Redesigning a minibinder for an anti-sigma factor antagonist

The target is an anti-sigma factor antagonist from Actinosynnema.

Target sequence: MTTGAEDRTPPVDVETDSVDGVVVVKVDGEVDMAGHDLIAGAFGAAIARKSSGVVLDLRGVTFFGSMGVDTVIGAIKASERSGVALALATEQRVVLRALRMTDLEAKVAVFPTLFEAMASVAARR

Starting binder sequence: PPERLSEEELEFLEELFEEQERDFKEQRFGDDPAEARRALDFAARFARTIYLFLKRAGPEDLAEKVREIMRRSADPKEIFRELRKVIEEAKRRR

Predicted starting complex, target first:
Amino acid sequence: MTTGAEDRTPPVDVETDSVDGVVVVKVDGEVDMAGHDLIAGAFGAAIARKSSGVVLDLRGVTFFGSMGVDTVIGAIKASERSGVALALATEQRVVLRALRMTDLEAKVAVFPTLFEAMASVAARR
Amino acid sequence: PPERLSEEELEFLEELFEEQERDFKEQRFGDDPAEARRALDFAARFARTIYLFLKRAGPEDLAEKVREIMRRSADPKEIFRELRKVIEEAKRRR
């Protein structure tokens, strides 16, 4: 048995909550393929119930690779198609670097705190 | 237009490739059709991320090589092998 796999980032955990019409999707750990699917589903549900905005709370993300990038691209497109506002909450360097390196930083609002992100999507309505 | 990656850009690319190659191996995708599809999807999404990165970073000839890999390959292992060649070329330009 190889030992490298067990030293990797913890499995992803995705929790969803709704506060005053804003859906908060909180992500902890690694945004891998399973995480991508969970987040995409949570965003779809938020759109279906006509939420005023969605915040992706990525403050607990410890790994953000190509699945993370793809997740954010999908969320941006879903936001544009639906009119549901989108913001990200994160201070994590791994997330910020990935967004910068793929030019997504210019295409989605990113805030260091959850409260700022929530205020942003609430104000846009 | 830039023909080379900066040190920071090359470091990001190398780290991303190593992490995704490791993740691919550790998934141990099975041989049945559903698992084969998931393996290809994993590799294709990774290739797309590399493409977006290179488009932003400037080496358009390398970005085109990745686009060609994405267009012609349906074999995840081939995709990783061909992407490695692109990364080695980017490294060699330094």
């Amino acid at each position: 048995m190889t030992t490298g796999a067990e030293d990797r980032t913890p499995p992803v955990d995705v929790e969803t909550d709704s506060v005053d019409g804003v859906v908060v999707v909180k992500v902890d750990g690694e945004v891998d393929m399973a995480g991508h699917d969970l987040i995409a589903g949570a965003f779809g549900a938020a759109i279906a119930r006509k939420s005023s905005g969605v915040v992706l709370d990525l403050r607990g993300v410890t790994f953000f690779g190509s699945m993370g990038v793809d997740t954010v691209i999908g969320a941006i497109k879903a936001s544009e198609r639906s009119g549901v506002a989108l913001a990200l909450a994160t201070e994590q360097r791994v997330v910020l670097r990935a967004l910068r390196m793929t030019d997504l930083e210019a295409k989605v609002a990113v805030f260091p705190t959850l409260f700022e992100a929530m205020a942003s999507v609430a104000a846009r309505r | 237009p830039p023909e080379r990656l900066s040190e920071e850009e090359l470091e990001f690319l190398e780290e991303l490739f190593e992490e995704q190659e490791r993740d691919f191996k550790e998934q141990r995708f099975g041989d049945d059709p559903a698992e084969a599809r998931r393996a290809l999807d994993f590799a294709a999404r990774f290739a797309r991320t590399i493409y977006l990165f290179l488009k932003r970073a400037g080496p358009e000839d390398l970005a085109e090589k990745v686009r060609e890999i994405m267009r012609r390959s349906a074999d995840p292992k081939e995709i990783f092998r061909e992407l490695r060649k692109v990364i080695e070329e980017a490294k060699r330009r330094r």

All structures and binding effects described here are computed predictions, not laboratory measurements.

Round 1. L16R puts a charge in the binder's first helix, where Leu16 rests against the target's Gly65. With this mutation, the binder is predicted to underperform the parent sequence, meaning the best design so far, so leucine stays. The variant has no reliable placement on the target. Glycine offers little but backbone, which probably suits a compact, nonpolar neighbor better.

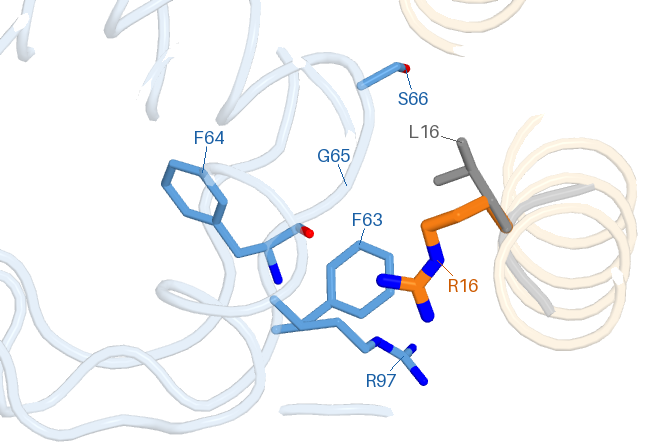
L16R overlaid on the parent's pose, with the old side chain in gray, the new one in orange, and target residues Phe63, Phe64, Gly65, Ser66 and Arg97 in blue. The close-ups each come from a single predicted structure, whose polar contacts are dashed; a bond that most other predictions lack is treated as absent in the text.

Round 2. R56L changes the binder's second helix, where Arg56 hydrogen-bonds to the backbone of target Arg100 and touches Met101 and Asp103. Compared with the parent sequence, the variant's predicted binding is worse, and it is dropped. Its pose is uncertain, but leucine's side chain cannot make that hydrogen bond, a plausible cause.

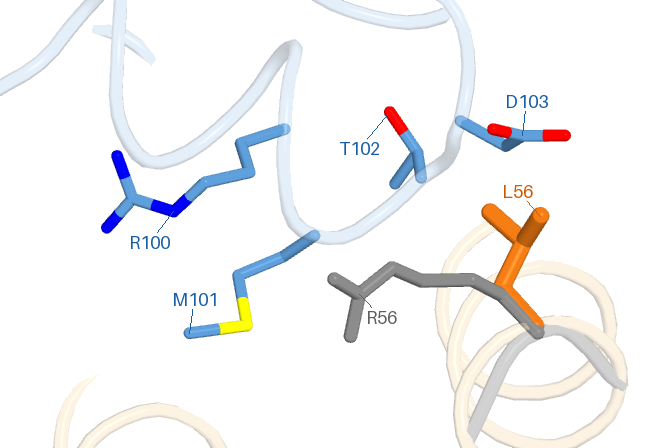
R56L overlaid on the parent's pose, near target Arg100, Met101 and Asp103.

Round 3. F46A removes a second-helix ring that lies against target Ser66. Introducing it lowers the predicted affinity, so Phe46 remains. No dependable bound arrangement emerges, though alanine's lone methyl group presumably leaves a gap where the ring sat.

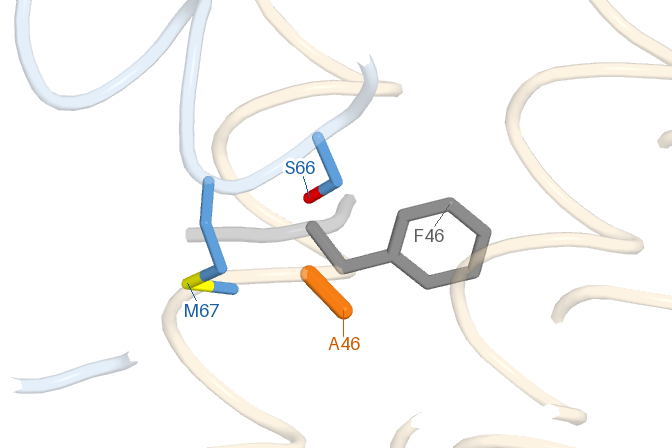
F46A beside target Ser66 and Met67.

Round 4. R38E reverses the charge of a second-helix residue that only grazes target Met33. As long as it is included, the binder is expected to trail the parent sequence, which stays in place. The variant cannot be positioned with confidence, and so faint an original contact does not explain the loss.

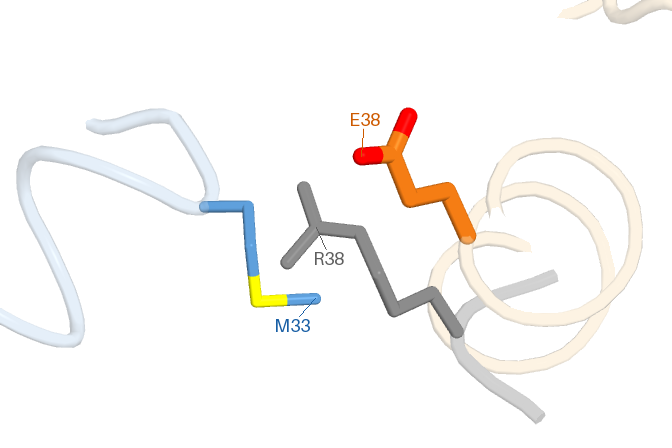
R38E near target Met33.

Round 5. F53I swaps a second-helix ring touching target Met101 for a smaller, branched side chain. Set against the parent sequence, the variant is predicted to bind better, and it becomes the new parent. Ile53 touches both Met101 and Thr102 of the target. Binder Leu52 also reaches Thr102, while binder Thr49 loses target Val69. The smaller residue may let this part of the helix settle closer.

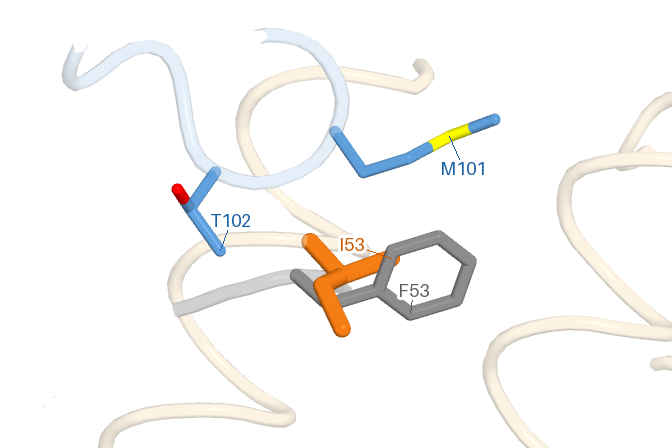
F53I beside target Met101 and Thr102.

Round 6. R56M replaces the arginine that bonds to target Arg100's backbone and lies against Arg100, Met101 and Asp103. The mutation sharply lowers the computed affinity and is discarded. There is no trustworthy pose to inspect. Methionine is long and flexible, which suggests that reach is not enough without arginine's charged, hydrogen-bonding tip.

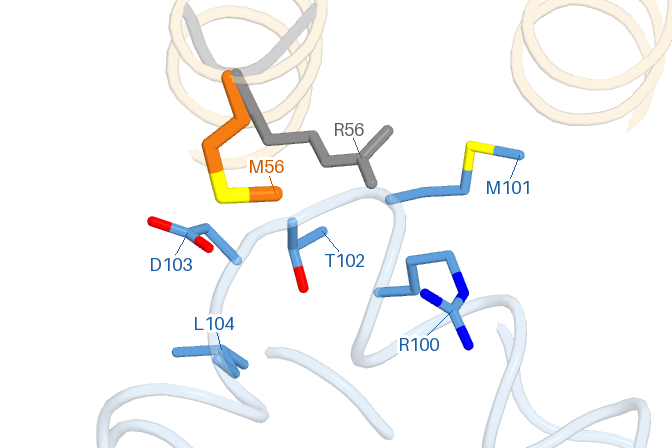
R56M overlaid on the parent's pose, near target Arg100 through Leu104.

Round 7. F12Y adds a hydroxyl to a first-helix ring nestled against target Arg97, Ala98 and Met101. With it, the binder is predicted to outbind the parent sequence, so the mutation is carried forward. Tyr12 touches the same three residues, leaving the gain unexplained by contacts. A ring with a polar edge may simply suit this partly polar patch.

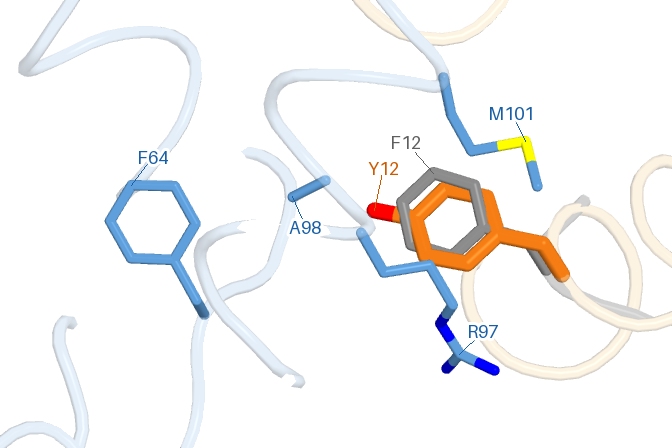
F12Y among target Phe64, Arg97, Ala98 and Met101.

Round 8. E26I makes a first-helix position hydrophobic, replacing a glutamate with no consistent target contact. The variant's modelled binding is about equal to that of the parent sequence, which is retained. Ile26 touches target Asp7, while binder Gln20 loses its hydrogen bond to target Ser66. The two changes may offset each other.

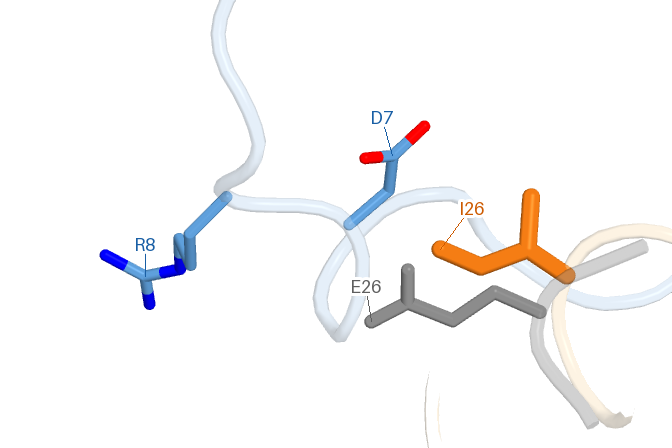
E26I near target Asp7 and Arg8.

Round 9. E9M replaces a first-helix glutamate that leans on target Met101. Introducing it reduces the expected affinity, so Glu9 stays. Met9 still touches Met101, and although two methionines seem a natural pairing, the contacts offer no reason for the decline.

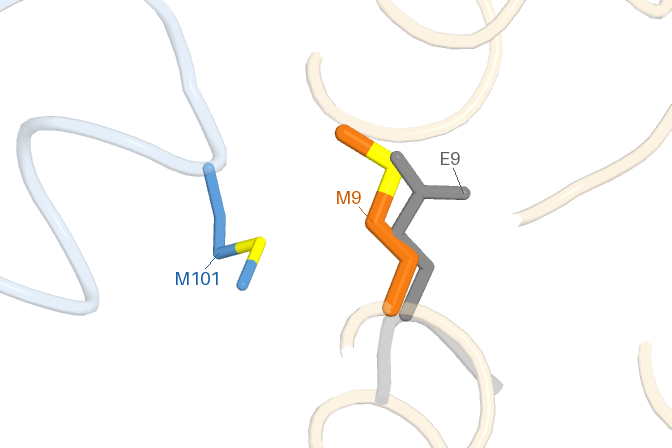
E9M beside target Met101.

Round 10. Y12R exchanges the binder's ring against target Arg97, Ala98 and Met101 for a positively charged chain. A binder carrying it is predicted to fall far behind the parent sequence, and Tyr12 is kept. The bound arrangement is unresolved. Losing the ring's broad surface and placing a like charge near Arg97 could both contribute.

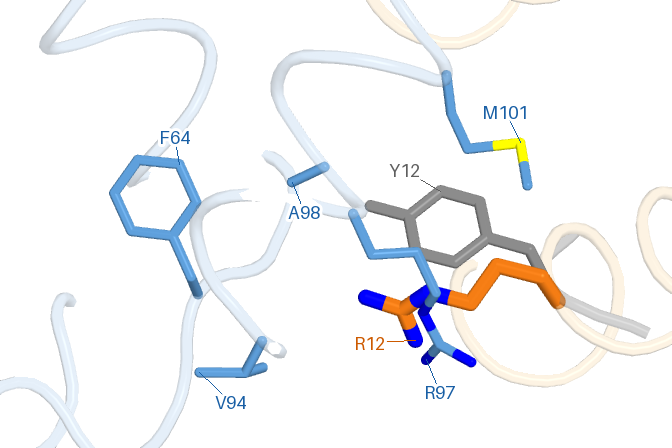
Y12R overlaid on the parent's pose, near target Arg97, Ala98 and Met101.

Round 11. E19R flips the charge of a first-helix residue resting on target Phe63. In comparison with the parent sequence, predicted binding improves, and the mutation is adopted. Arg19 keeps the Phe63 contact and adds a salt bridge to target Glu30. Offering that acid an opposite charge is the likely benefit.

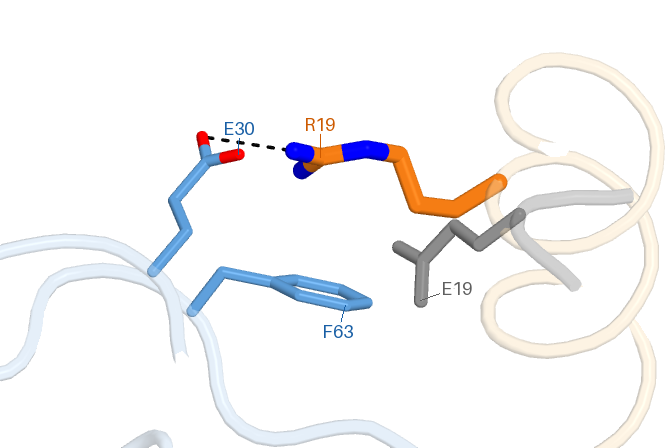
E19R beside target Glu30 and Phe63.

Round 12. L52G strips away the second-helix side chain that meets target Thr102. This greatly lowers the predicted affinity, so leucine stays. Gly52 has no lasting target contact, and binder Arg38 loses target Met33. Binder Arg56 gains a salt bridge to target Asp103 but stops resting against Arg100. Lost packing and glycine's tendency to loosen helices probably outweigh the new bridge.

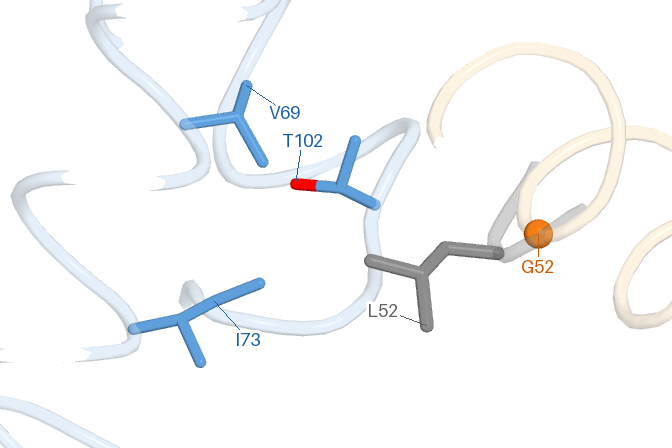
L52G near target Val69, Ile73 and Thr102.

Round 13. Q20R lengthens and charges a first-helix residue that hydrogen-bonds to target Ser66. With it included, the binder is expected to outperform the parent sequence, and it takes over as parent. Arg20 keeps that bond and adds a salt bridge to target Asp70, the likeliest source of the gain. Packing shifts too: binder Leu16 gains target Ser66, and binder Gln27 and Phe29 gain target Met33, while binder Arg38, Arg45 and Thr49 each lose a contact.

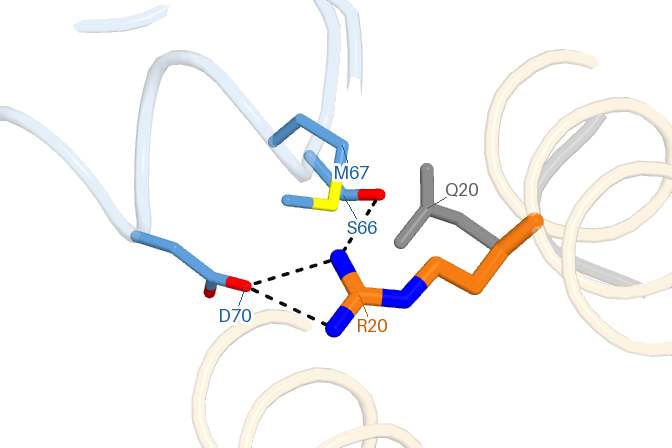
Q20R with the earlier binder overlaid on the new pose, near target Ser66, Met67 and Asp70.

Round 14. L16Q puts a polar amide where the binder's leucine now covers target Gly65 and Ser66. Weighed against the parent sequence, its computed binding is worse, and it is set aside. Gln16 still touches Gly65 and hydrogen-bonds to the backbone of Ser66. That bond may not repay the cost of pulling an amide out of water.

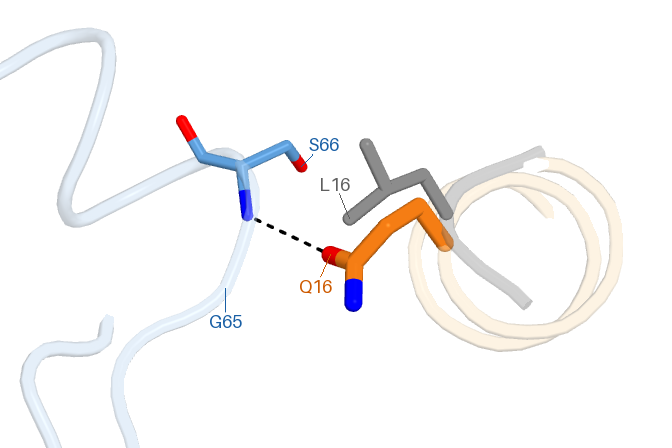
L16Q beside target Gly65 and Ser66.

Round 15. R56W brings a bulky ring to the binder site touching target Arg100, Met101 and Asp103, where arginine bonds to Arg100's backbone despite their like charges. The mutation cuts the predicted affinity steeply and is not kept. No convincing pose results. Tryptophan can donate a hydrogen bond, but its rigid ring probably cannot reproduce arginine's geometry.

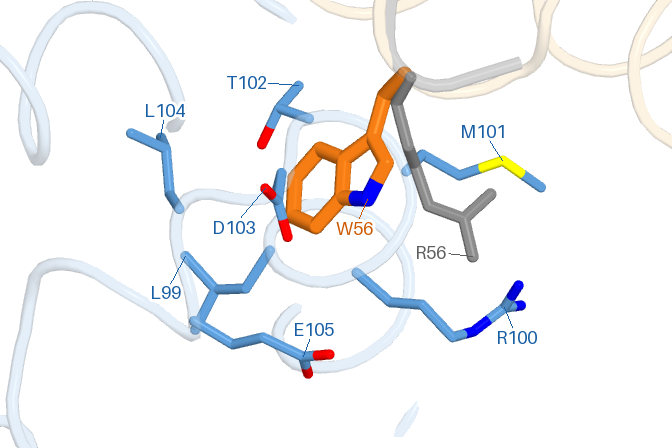
R56W overlaid on the parent's pose, near target Leu99 through Glu105.

Round 16. R19Y replaces the binder arginine that pairs with target Glu30 and rests on Phe63. As long as it is present, the binder is predicted to do far worse than the parent sequence, so Arg19 remains. Tyr19 keeps Phe63 but loses the salt bridge, and binder Asp23 now sits close to Glu30. An attraction appears to have given way to a repulsion.

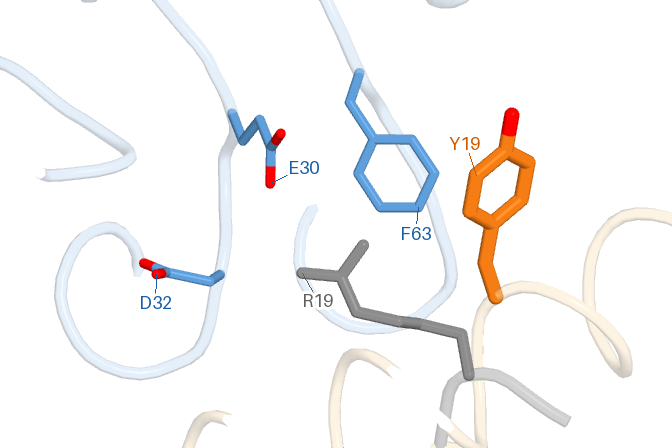
R19Y near target Glu30, Asp32 and Phe63.

Round 17. F42Y adds a hydroxyl to a second-helix ring touching target Met33 and Met67. Its predicted binding comes out roughly level with the parent sequence, which keeps Phe42. Tyr42 meets both methionines, while packing against target Ser66 passes from binder Leu16 to Arg20. The shared ring seems to matter more than the hydroxyl.

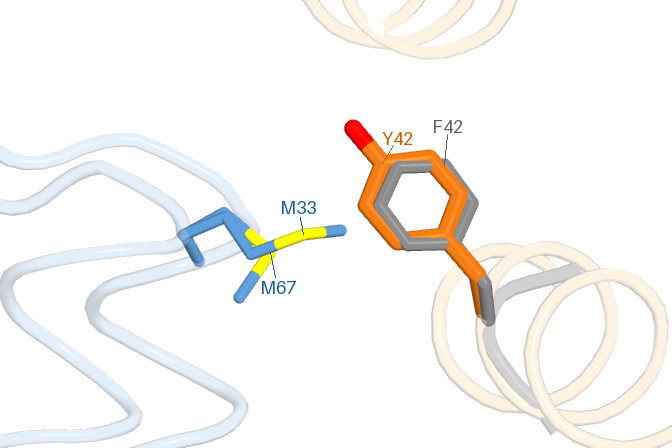
F42Y beside target Met33 and Met67.

Round 18. R56Q substitutes a shorter, neutral amide for the arginine that bonds to target Arg100's backbone and also touches Met101 and Asp103. Introducing it greatly weakens the modelled affinity, and arginine is retained. Gln56 still touches Met101 and Asp103 but loses Arg100 altogether. Alongside the leucine, methionine and tryptophan results, this suggests the site needs both arginine's reach and its tip.

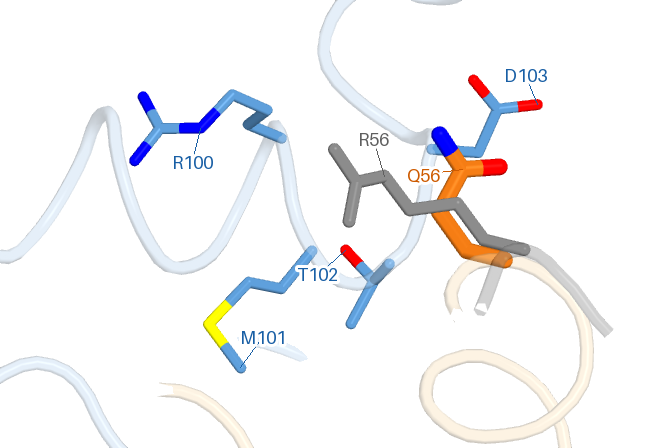
R56Q near target Arg100, Met101, Thr102 and Asp103.

Round 19. L16M trades the binder leucine over target Gly65 and Ser66 for an unbranched nonpolar chain. With it, the binder is expected to lag the parent sequence, so Leu16 stays. Met16 holds Gly65 but not Ser66. Elsewhere, binder Glu8 leaves target Met101 and pairs with Arg93, binder Tyr12 bonds to target Phe64's backbone, and binder Glu15 touches target Phe63. Since arginine and glutamine also fall short here, leucine's shape probably matters as well as its hydrophobicity.

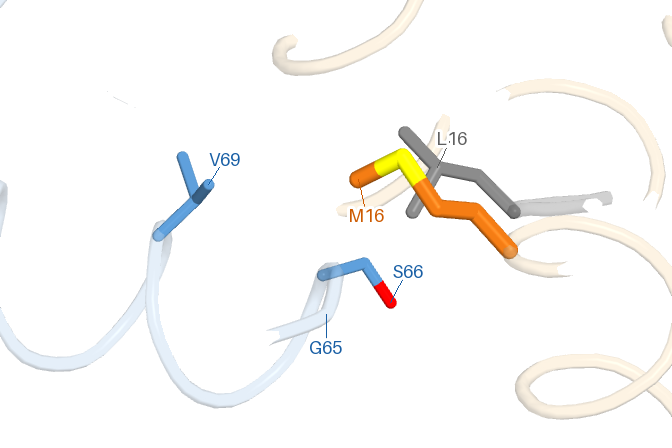
L16M near target Gly65, Ser66 and Val69.

The best design is the one from round 13. It combines F53I, F12Y, E19R and Q20R, and is predicted to bind far better than the starting binder.

Final sequence: PPERLSEEELEYLEELFERRERDFKEQRFGDDPAEARRALDFAARFARTIYLILKRAGPEDLAEKVREIMRRSADPKEIFRELRKVIEEAKRRR

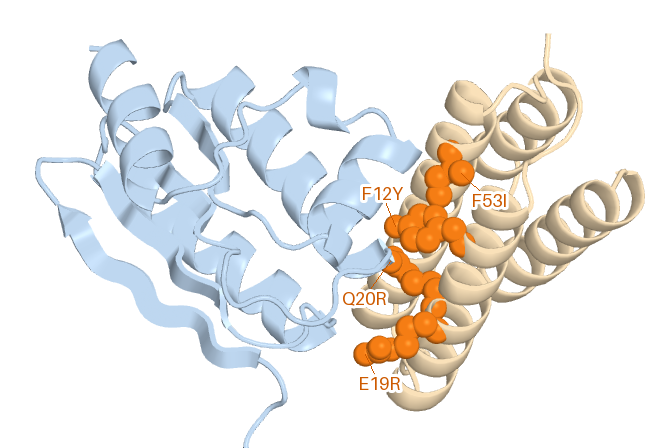
The final complex, with the target in pale blue, the binder in pale orange, and side chains that differ from the start as orange spheres.

The predictions favor a binder that meets this target's acids with positive charge. On the first helix, Arg19 pairs with target Glu30, and Arg20 pairs with target Asp70 while bonding to Ser66. On the second helix, Arg48 also pairs with Asp70, and Arg56 reaches the backbone of target Arg100, doing better than every replacement tried.

Around target Met101 and Thr102, the predictions favor well-fitted packing: a ring at binder position 12, preferably tyrosine, leucine at 52, and isoleucine rather than phenylalanine at 53. Binder Leu16 suits target Gly65 and Ser66, binder Phe46 also covers Ser66, and either phenylalanine or tyrosine at binder position 42 serves against target Met33 and Met67.

In the binder, the predictions argue against shrinking positions 46 or 52 to tiny residues, putting arginine at 12 or 16, and giving up the arginines at 19 or 56. They also disfavor methionine at 9 and glutamate at 38, for less clear reasons. An added contact alone does not ensure better predicted binding: each retained mutation keeps the old residue's target partners while offering them a different shape or chemistry.